The target is the solute-binding protein family 3/N-terminal domain-containing protein from Nitratidesulfovibrio.

Target sequence: MPPVHAEGQSARMLVAVSDEWAPRIMAGPDGAAEGICPMVMRKVAEDLGLDVEFGFMPKARRQMGFRRGEINVVPCASPIWEGVLSDVAVYSEPFMMATEMVLVPAGTKGVFRSPGDFAGWRMGTIGGYVYPDGFDAAFEQGMVRREDAYTVTQNLQKLLAGRIDAMIVDDYEAAYWIHKGGWSEGDFRVAYVFADPAPISVMLHASLREFLPTVNASLARMRSNGTLRALFAEYGPQKLAAHLTR

Starting minibinder: MSKAERVLRRKIYNAKKLADSYLKYFKENDSSDDDYNLFLEFMAIALKSVEEAAKEVKKERKENGLD

Backbone model:
Amino acid sequence: MPPVHAEGQSARMLVAVSDEWAPRIMAGPDGAAEGICPMVMRKVAEDLGLDVEFGFMPKARRQMGFRRGEINVVPCASPIWEGVLSDVAVYSEPFMMATEMVLVPAGTKGVFRSPGDFAGWRMGTIGGYVYPDGFDAAFEQGMVRREDAYTVTQNLQKLLAGRIDAMIVDDYEAAYWIHKGGWSEGDFRVAYVFADPAPISVMLHASLREFLPTVNASLARMRSNGTLRALFAEYGPQKLAAHLTR
Amino acid sequence: MSKAERVLRRKIYNAKKLADSYLKYFKENDSSDDDYNLFLEFMAIALKSVEEAAKEVKKERKENGLD
Repeated sequence: MPPVHAEGQSARMLVAVSDEWAPRIMAGPDGAAEGICPMVMRKVAEDLGLDVEFGFMPKARRQMGFRRGEINVVPCASPIWEGVLSDVAVYSEPFMMATEMVLVPAGTKGVFRSPGDFAGWRMGTIGGYVYPDGFDAAFEQGMVRREDAYTVTQNLQKLLAGRIDAMIVDDYEAAYWIHKGGWSEGDFRVAYVFADPAPISVMLHASLREFLPTVNASLARMRSNGTLRALFAEYGPQKLAAHLTR
Repeated sequence: MSKAERVLRRKIYNAKKLADSYLKYFKENDSSDDDYNLFLEFMAIALKSVEEAAKEVKKERKENGLD
């Protein structure tokens, strides 16, 4: 009997919380967590011999709960976004990337190498989002016209209707919402890819630091045995990925 | 723009997003004193990161004979 571990076995549960980020992590119709990250996290939890419970909260509430120790896992996180938690968090090896890009209708011509190549264009964005890679500066200068929407789907609709000229969107979100809207990825072209994709890791509360080597071994196994590849093929971009992978 | 300047801009972006996220939270919730104290702690951490990045920009400028 390992007496040191018996103390926290039934009470040491993985409490995995995120905001929704389809298709990486979503609340399904029955409220169960779906997507790439919950599937990865379930296999990790199995390898740890721990139960996992999933929840959804907005970022502010999640960050407060994580600081308080009420939440101990964020299944899909990047250290570049979670700096305020850096003193209480440890991160796995990254298991996927998040890449922002500019989408245009498939028939759009031209070569786009910088925000200035979109000068005078109506760029579909999401209200309240901050866009790096020079785009927020281009918006502030009036060089590119920022056109906020509430949802990715609204921007996709506007783009195909010719009410905006281009839109900024994450690679996996684009693929998901194109499919959900009944469109084809072939209706679109990737005109521009942002320079600094975000590495996505399992974020653990520092109290779980002892498990980090097992988490990393589990992820490495999923990478080597094709599990991650199958998940990316199921949920990820297909035709659009030709511009992202090479 | 230099690497130090890009880092500074990213830290400023992160602080702005933090403020926006918590403004939304405070509008939508009955917040406790503990919630406000955590927000202040998080904002202080974010602003410290901005300060540190700004110092690196200033150091780089002095090394290049600017200012």

Every structure here, and every gain, loss or tie, is computed rather than measured.

## Step 1: D35E+F42Q+I45L

We begin on the binder's second helix. Asp35 touches the target's Met64 and forms a salt bridge with Arg68, Phe42 nestles among Gln63, Met64, Arg67, Val84 and Leu85, and Ile45 meets Val84.

Predicted binding is weaker, so the starting design remains the parent, the one we mutate and compare against. The variant cannot be placed reliably. Putting a polar amide against a largely greasy patch may be the cost, though three mutations share the result.

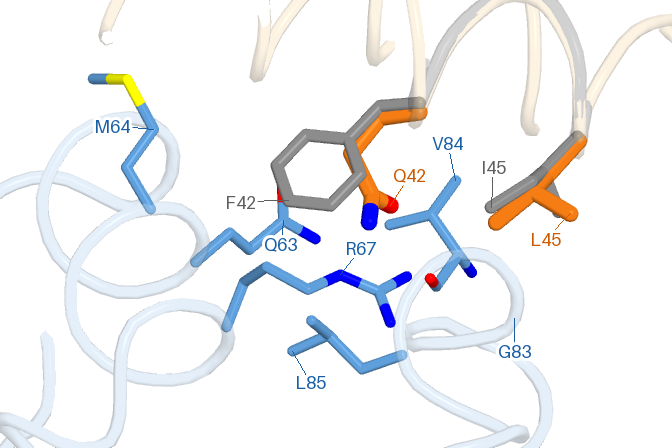
F42Q+I45L on the parent's pose, with old side chains gray, new ones orange and target residues, including Met64 and Val84, blue. Each close-up shows one of several predicted models, with close polar atoms joined by dashes; the description keeps to bonds found in a majority of the models.

## Step 2: N37D+L38I

On the same helix, Asn37 has no lasting partner, while Leu38 lies against the target's Met64, Arg67 and Arg68.

The variant ranks about the same, and we keep the parent. Asp37 stays uninvolved and Ile38 reaches the same neighbours, suggesting that a similar aliphatic side chain can do leucine's job.

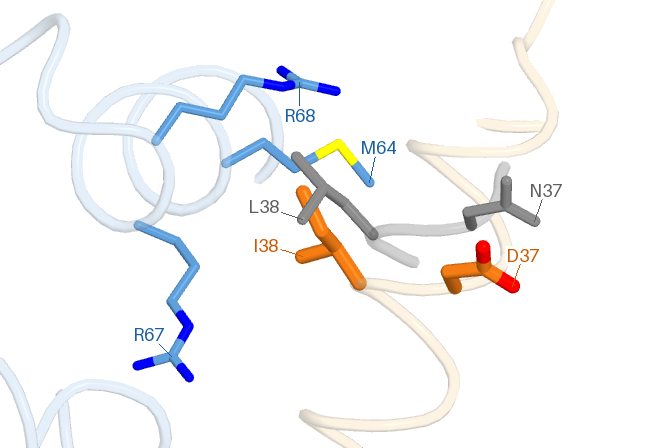
N37D+L38I beside target Met64, Arg67 and Arg68.

## Step 3: Y25D+F42Q

Now we change two binder aromatics. Tyr25, on the first helix, covers the target's Ala60, Arg61 and Met64, and Phe42 spans the patch around Met64 and Val84.

Computed binding goes down, with no dependable structure. Removing both rings probably strips away hydrophobic contact, but we cannot apportion the loss.

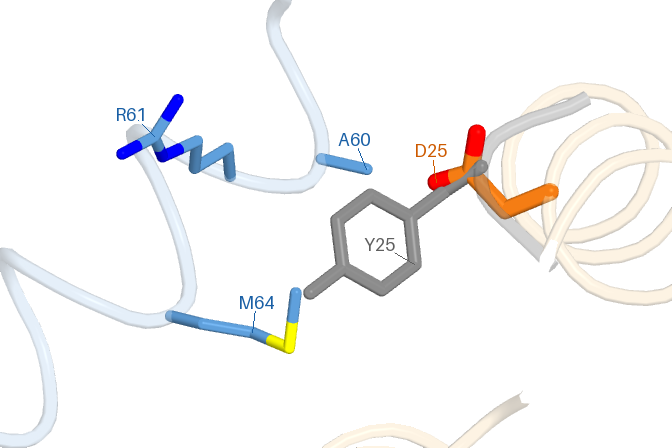
Y25D on the parent's pose, near target Ala60, Arg61 and Met64.

## Step 4: N14V+L38Y+I45M

The binder's Asn14, on the first helix, only grazes target Ile80. Leu38 rests on target Met64, Arg67 and Arg68, and Ile45 on Val84.

This combination ranks worse, and its placement is uncertain. Tyrosine may be too bulky at position 38, although either companion mutation could contribute.

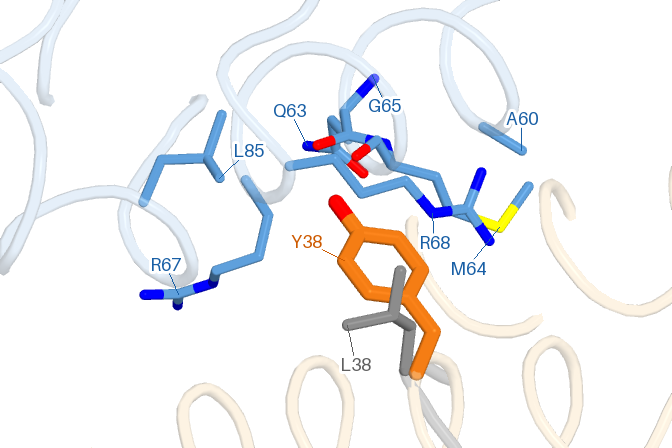
L38Y on the parent's pose, near target Met64, Arg67 and Arg68.

## Step 5: S21N+Y22N

In the binder's first helix, Ser21 brushes target Ala60. Tyr22 leans on target Ala60 and Met64, and hydrogen-bonds to Gln63 and the Ala60 backbone.

The modelled interaction gets weaker. We have no trustworthy pose, but asparagine at position 22 is plausibly too short to replace the ring.

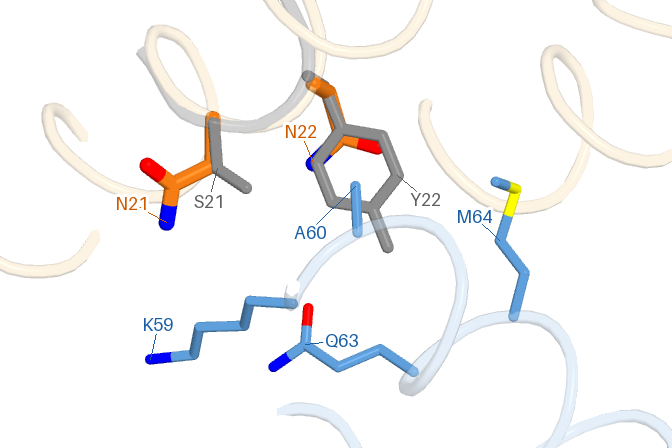
S21N+Y22N on the parent's pose, near target Ala60, Gln63 and Met64.

## Step 6: A46I

Ala46, on the binder's second helix, makes no consistent contact with the target.

The predicted effect is negative, and no clear binding arrangement emerges. The contacts do not explain this result.

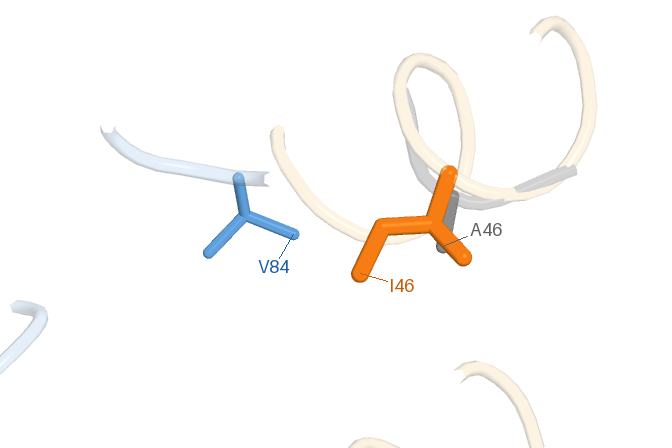
A46I on the parent's pose, near target Val84.

## Step 7: Y22M+D34L

We return to the binder's Tyr22, which meets target Ala60, Gln63 and Met64, and also mutate Asp34, a second-helix salt-bridge partner of target Arg68.

Predicted binding is weaker, with the geometry unresolved. Methionine lacks the ring and hydroxyl, and leucine lacks the charge, so either loss could matter.

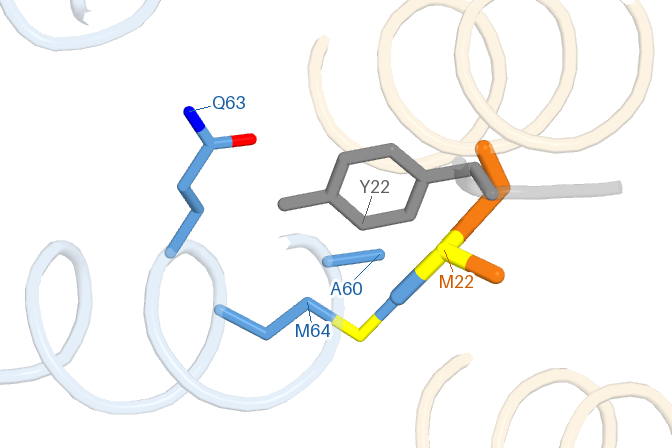
Y22M beside target Ala60, Gln63 and Met64.

## Step 8: Y13F+L38F

Tyr13, on the binder's first helix, contacts target Val130 and Asp136. Leu38 sits by target Met64, Arg67 and Arg68.

With phenylalanine at both positions, the design ranks worse, and its contacts cannot be read reliably. Crowding at 38 would fit step 4, but the missing hydroxyl at 13 is also a candidate.

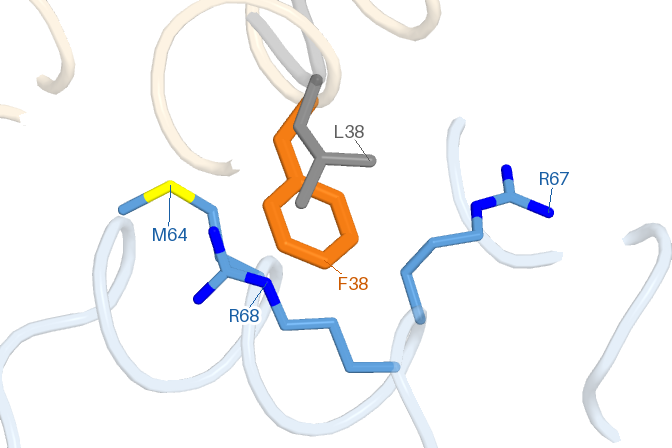
L38F on the parent's pose, near target Met64, Arg67 and Arg68.

## Step 9: D35F

Here we change only the binder's Asp35, which touches target Met64 and pairs with Arg68.

Computed binding goes down, leaving the starting design as the parent. The pose is doubtful, but phenylalanine cannot form a salt bridge, so this position likely benefits from an acid facing the arginine.

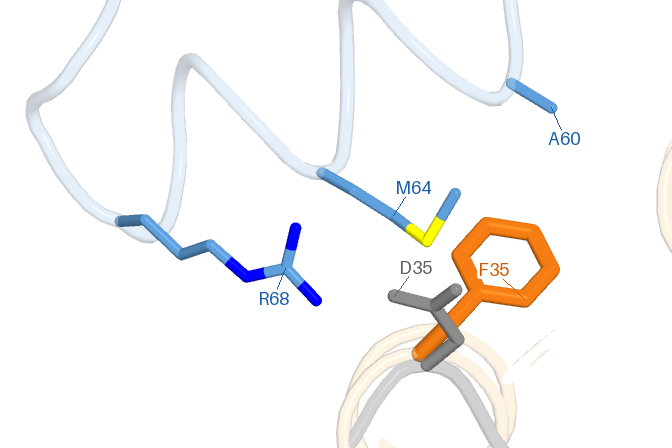
D35F on the parent's pose, near target Ala60, Met64 and Arg68.

## Step 10: R9D

Next we reverse a charge early in the binder's first helix, where Arg9 just reaches target Ala137.

Predicted binding is much stronger, and R9D enters the parent. Asp9 lightly touches the target loop at Pro132, Asp133 and Gly134. Elsewhere, binder Arg6 gains a salt bridge to target Asp196, while binder Leu18 leaves Val84. Such light contacts hardly explain so large a gain. Perhaps removing the long arginine lets this end of the helix settle differently.

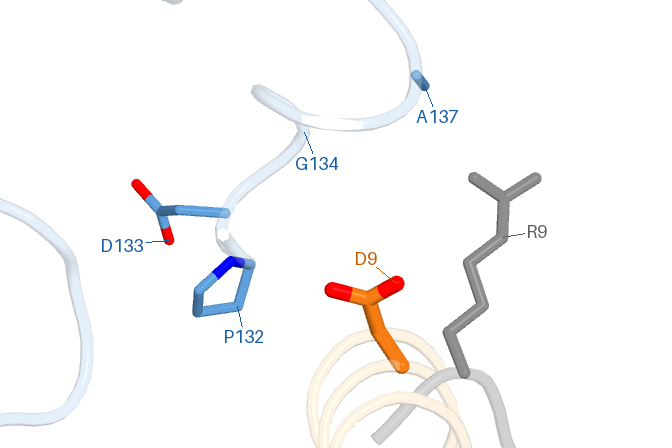
R9D beside target Pro132, Asp133, Gly134 and Ala137.

## Step 11: L38V+I45V

In this parent, Leu38 contacts target Met64 and Arg68, and Ile45 contacts Val84. Both shrink to valine.

The modelled interaction gets far weaker, so neither mutation stays. Val38 keeps Met64 but loses Arg68. Val45 still meets Val84, as binder Leu18 does again. Shorter reach at 38 is a likely cause, though this pair does not isolate it.

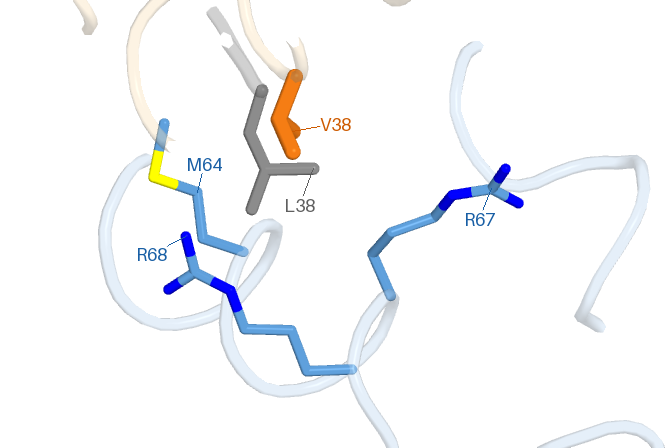
L38V beside target Met64, Arg67 and Arg68.

## Step 12: Y13L+K17Q

The binder's Tyr13 now lies along target Val130, Tyr131 and Pro132, hydrogen-bonding to the Val130 backbone. One turn away, Lys17 has no regular partner.

The pair ranks better, and both mutations carry forward. Leu13 contacts Val130, Pro132 and Asp136, and Gln17 reaches Val130. The binder's Met1 and Arg10 also pick up target Asp133 and Pro132, respectively. A compact hydrophobe and a neutral amide may together fit this loop more closely.

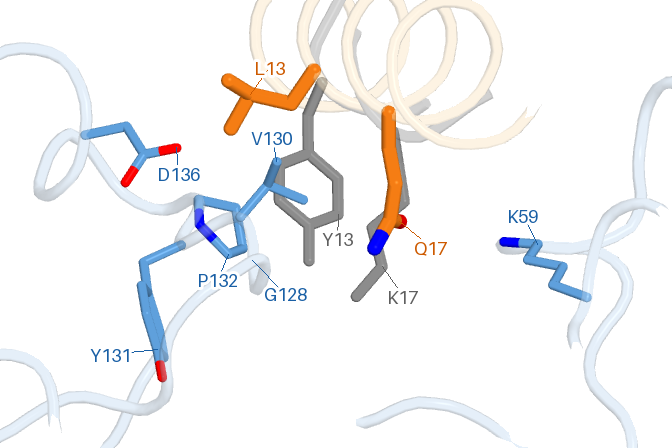
Y13L+K17Q beside target Val130, Tyr131, Pro132 and Asp136.

## Step 13: R6K

The binder's Arg6 rests against target Ala195 and Asp196, forming a salt bridge with the latter.

The predicted effect is negative, so arginine stays. Lys6 only skims Asp196. Positive charge alone seems insufficient, perhaps because arginine's longer reach and broad guanidinium group suit that carboxylate.

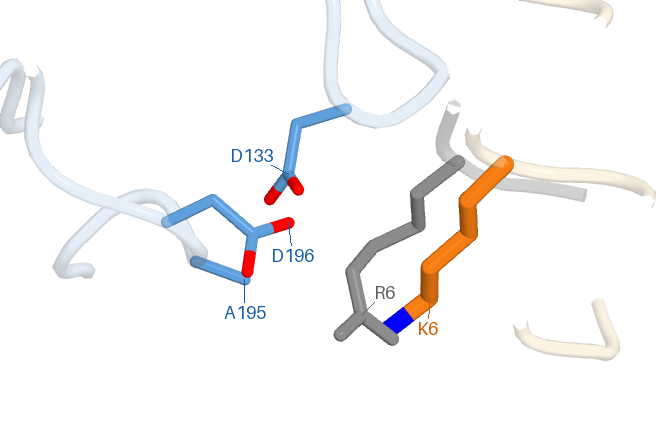
R6K beside target Asp133, Ala195 and Asp196.

## Step 14: Y22H

The binder's Tyr22 still contacts target Ala60 and Met64, with hydrogen bonds to Gln63 and the Ala60 backbone.

Computed binding is essentially unchanged, and the parent stands. His22 keeps all of this except the backbone bond. Elsewhere, binder Arg10 loses target Ile80, and binder Glu41 no longer sits near the like-charged target Asp87. A smaller polar ring appears adequate.

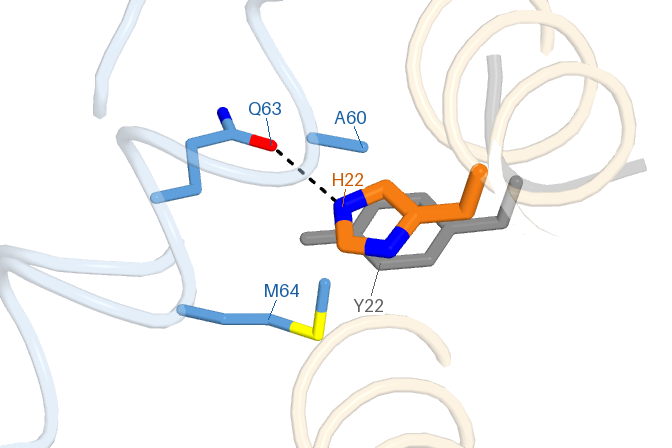
Y22H beside target Ala60, Gln63 and Met64.

## Step 15: S21D+Y22H+K27D

The same mutation of Tyr22, beside target Ala60, Gln63 and Met64, now comes with two others on the first helix. Ser21 grazes Ala60, and Lys27 has no persistent target contact.

The modelled interaction gets stronger, and all three join the parent. Asp21 lightly touches target Lys59 and Ala60, His22 behaves as before, and Asp27 remains uninvolved. Binder Lys16 and Phe26 gain target Val130 and Met64, respectively. Binder Asp34 and Leu38 lose Arg68, and Glu41 again avoids Asp87.

Since Y22H alone is neutral, the aspartates probably contribute, perhaps by complementing the positive charge around target Lys59 and Arg61.

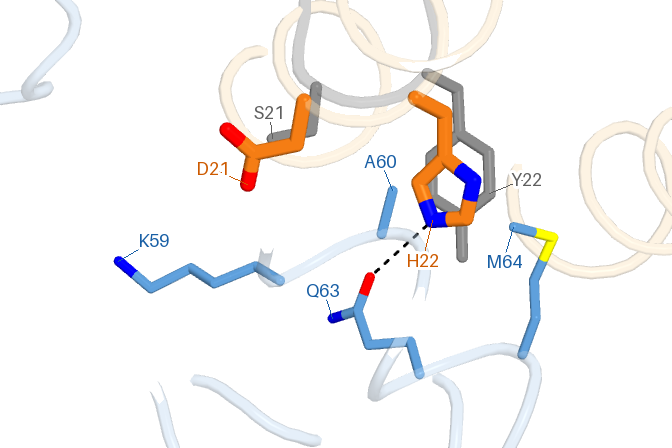
S21D+Y22H beside target Lys59, Ala60, Gln63 and Met64.

## Step 16: D21Y

The binder's Asp21, at the edge of target Lys59 and Ala60, becomes tyrosine.

The variant ranks far worse and has no convincing pose. A large ring may not fit where serine and aspartate do, and any attraction to Lys59 from the negative charge is gone.

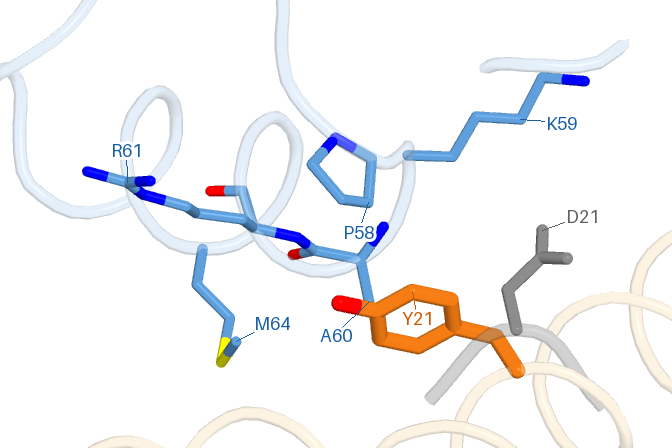
D21Y on the parent's pose, near target Lys59, Ala60 and Arg61.

## Step 17: H22E+L38F

The binder's His22 touches target Ala60 and Met64 and hydrogen-bonds to Gln63, while Leu38 meets Met64 and Arg67.

Computed binding goes down sharply, and we keep the parent. With no reliable structure, we can only infer that losing the ring at 22, adding one at 38, or both, spoils the fit around Met64.

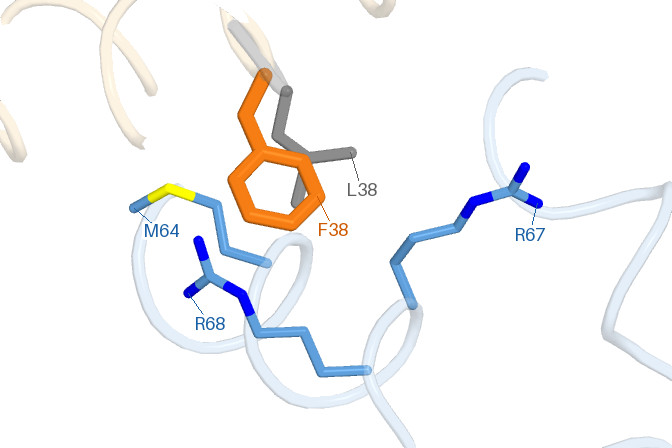
L38F on the parent's pose, near target Met64, Arg67 and Arg68.

## What the predictions favor

The best-ranked design comes from step 15 and carries R9D+Y13L+K17Q+S21D+Y22H+K27D. Its predicted binding is far stronger than the starting design's, and its interface is modelled with confidence.

Final sequence: MSKAERVLDRKILNAKQLADDHLKYFDENDSSDDDYNLFLEFMAIALKSVEEAAKEVKKERKENGLD

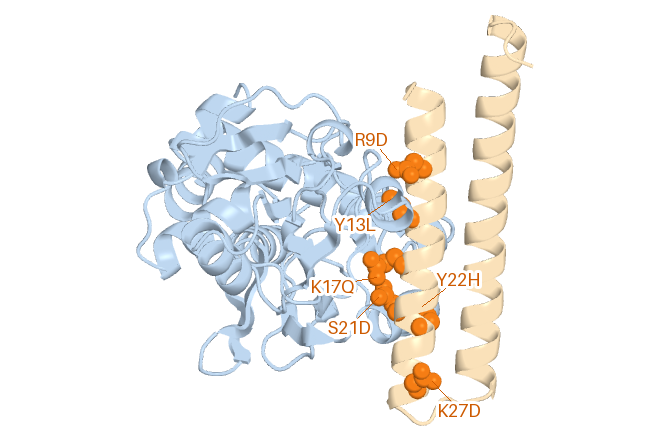
The whole final complex, with the target pale blue, the binder pale orange and side chains that differ from the start as orange spheres.

Around the target's Met64 and Val84, the predictions favor a hydrophobic binder face: rings at 25 and 42, isoleucine at 45, leucine or isoleucine at 38, and a hydrogen-bonding ring, tyrosine or histidine, at 22. Much of that evidence comes from combined mutations. At the rim, they favor aspartate at 35 facing target Arg68, and a small, possibly acidic residue at 21 near target Lys59.

Along the target's loops, they favor binder Arg6 against Asp196, and Leu13 with Gln17 over Val130. In the final model, binder Asp9, Asn14 and Gln17 all hydrogen-bond to the target's backbone.

The predictions disfavor lysine at 6, arginine at 9, tyrosine at 21, phenylalanine at 35 and isoleucine at 46. Combinations that remove the rings at 22, 25 or 42, or put valine or an aromatic at 38, also rank worse.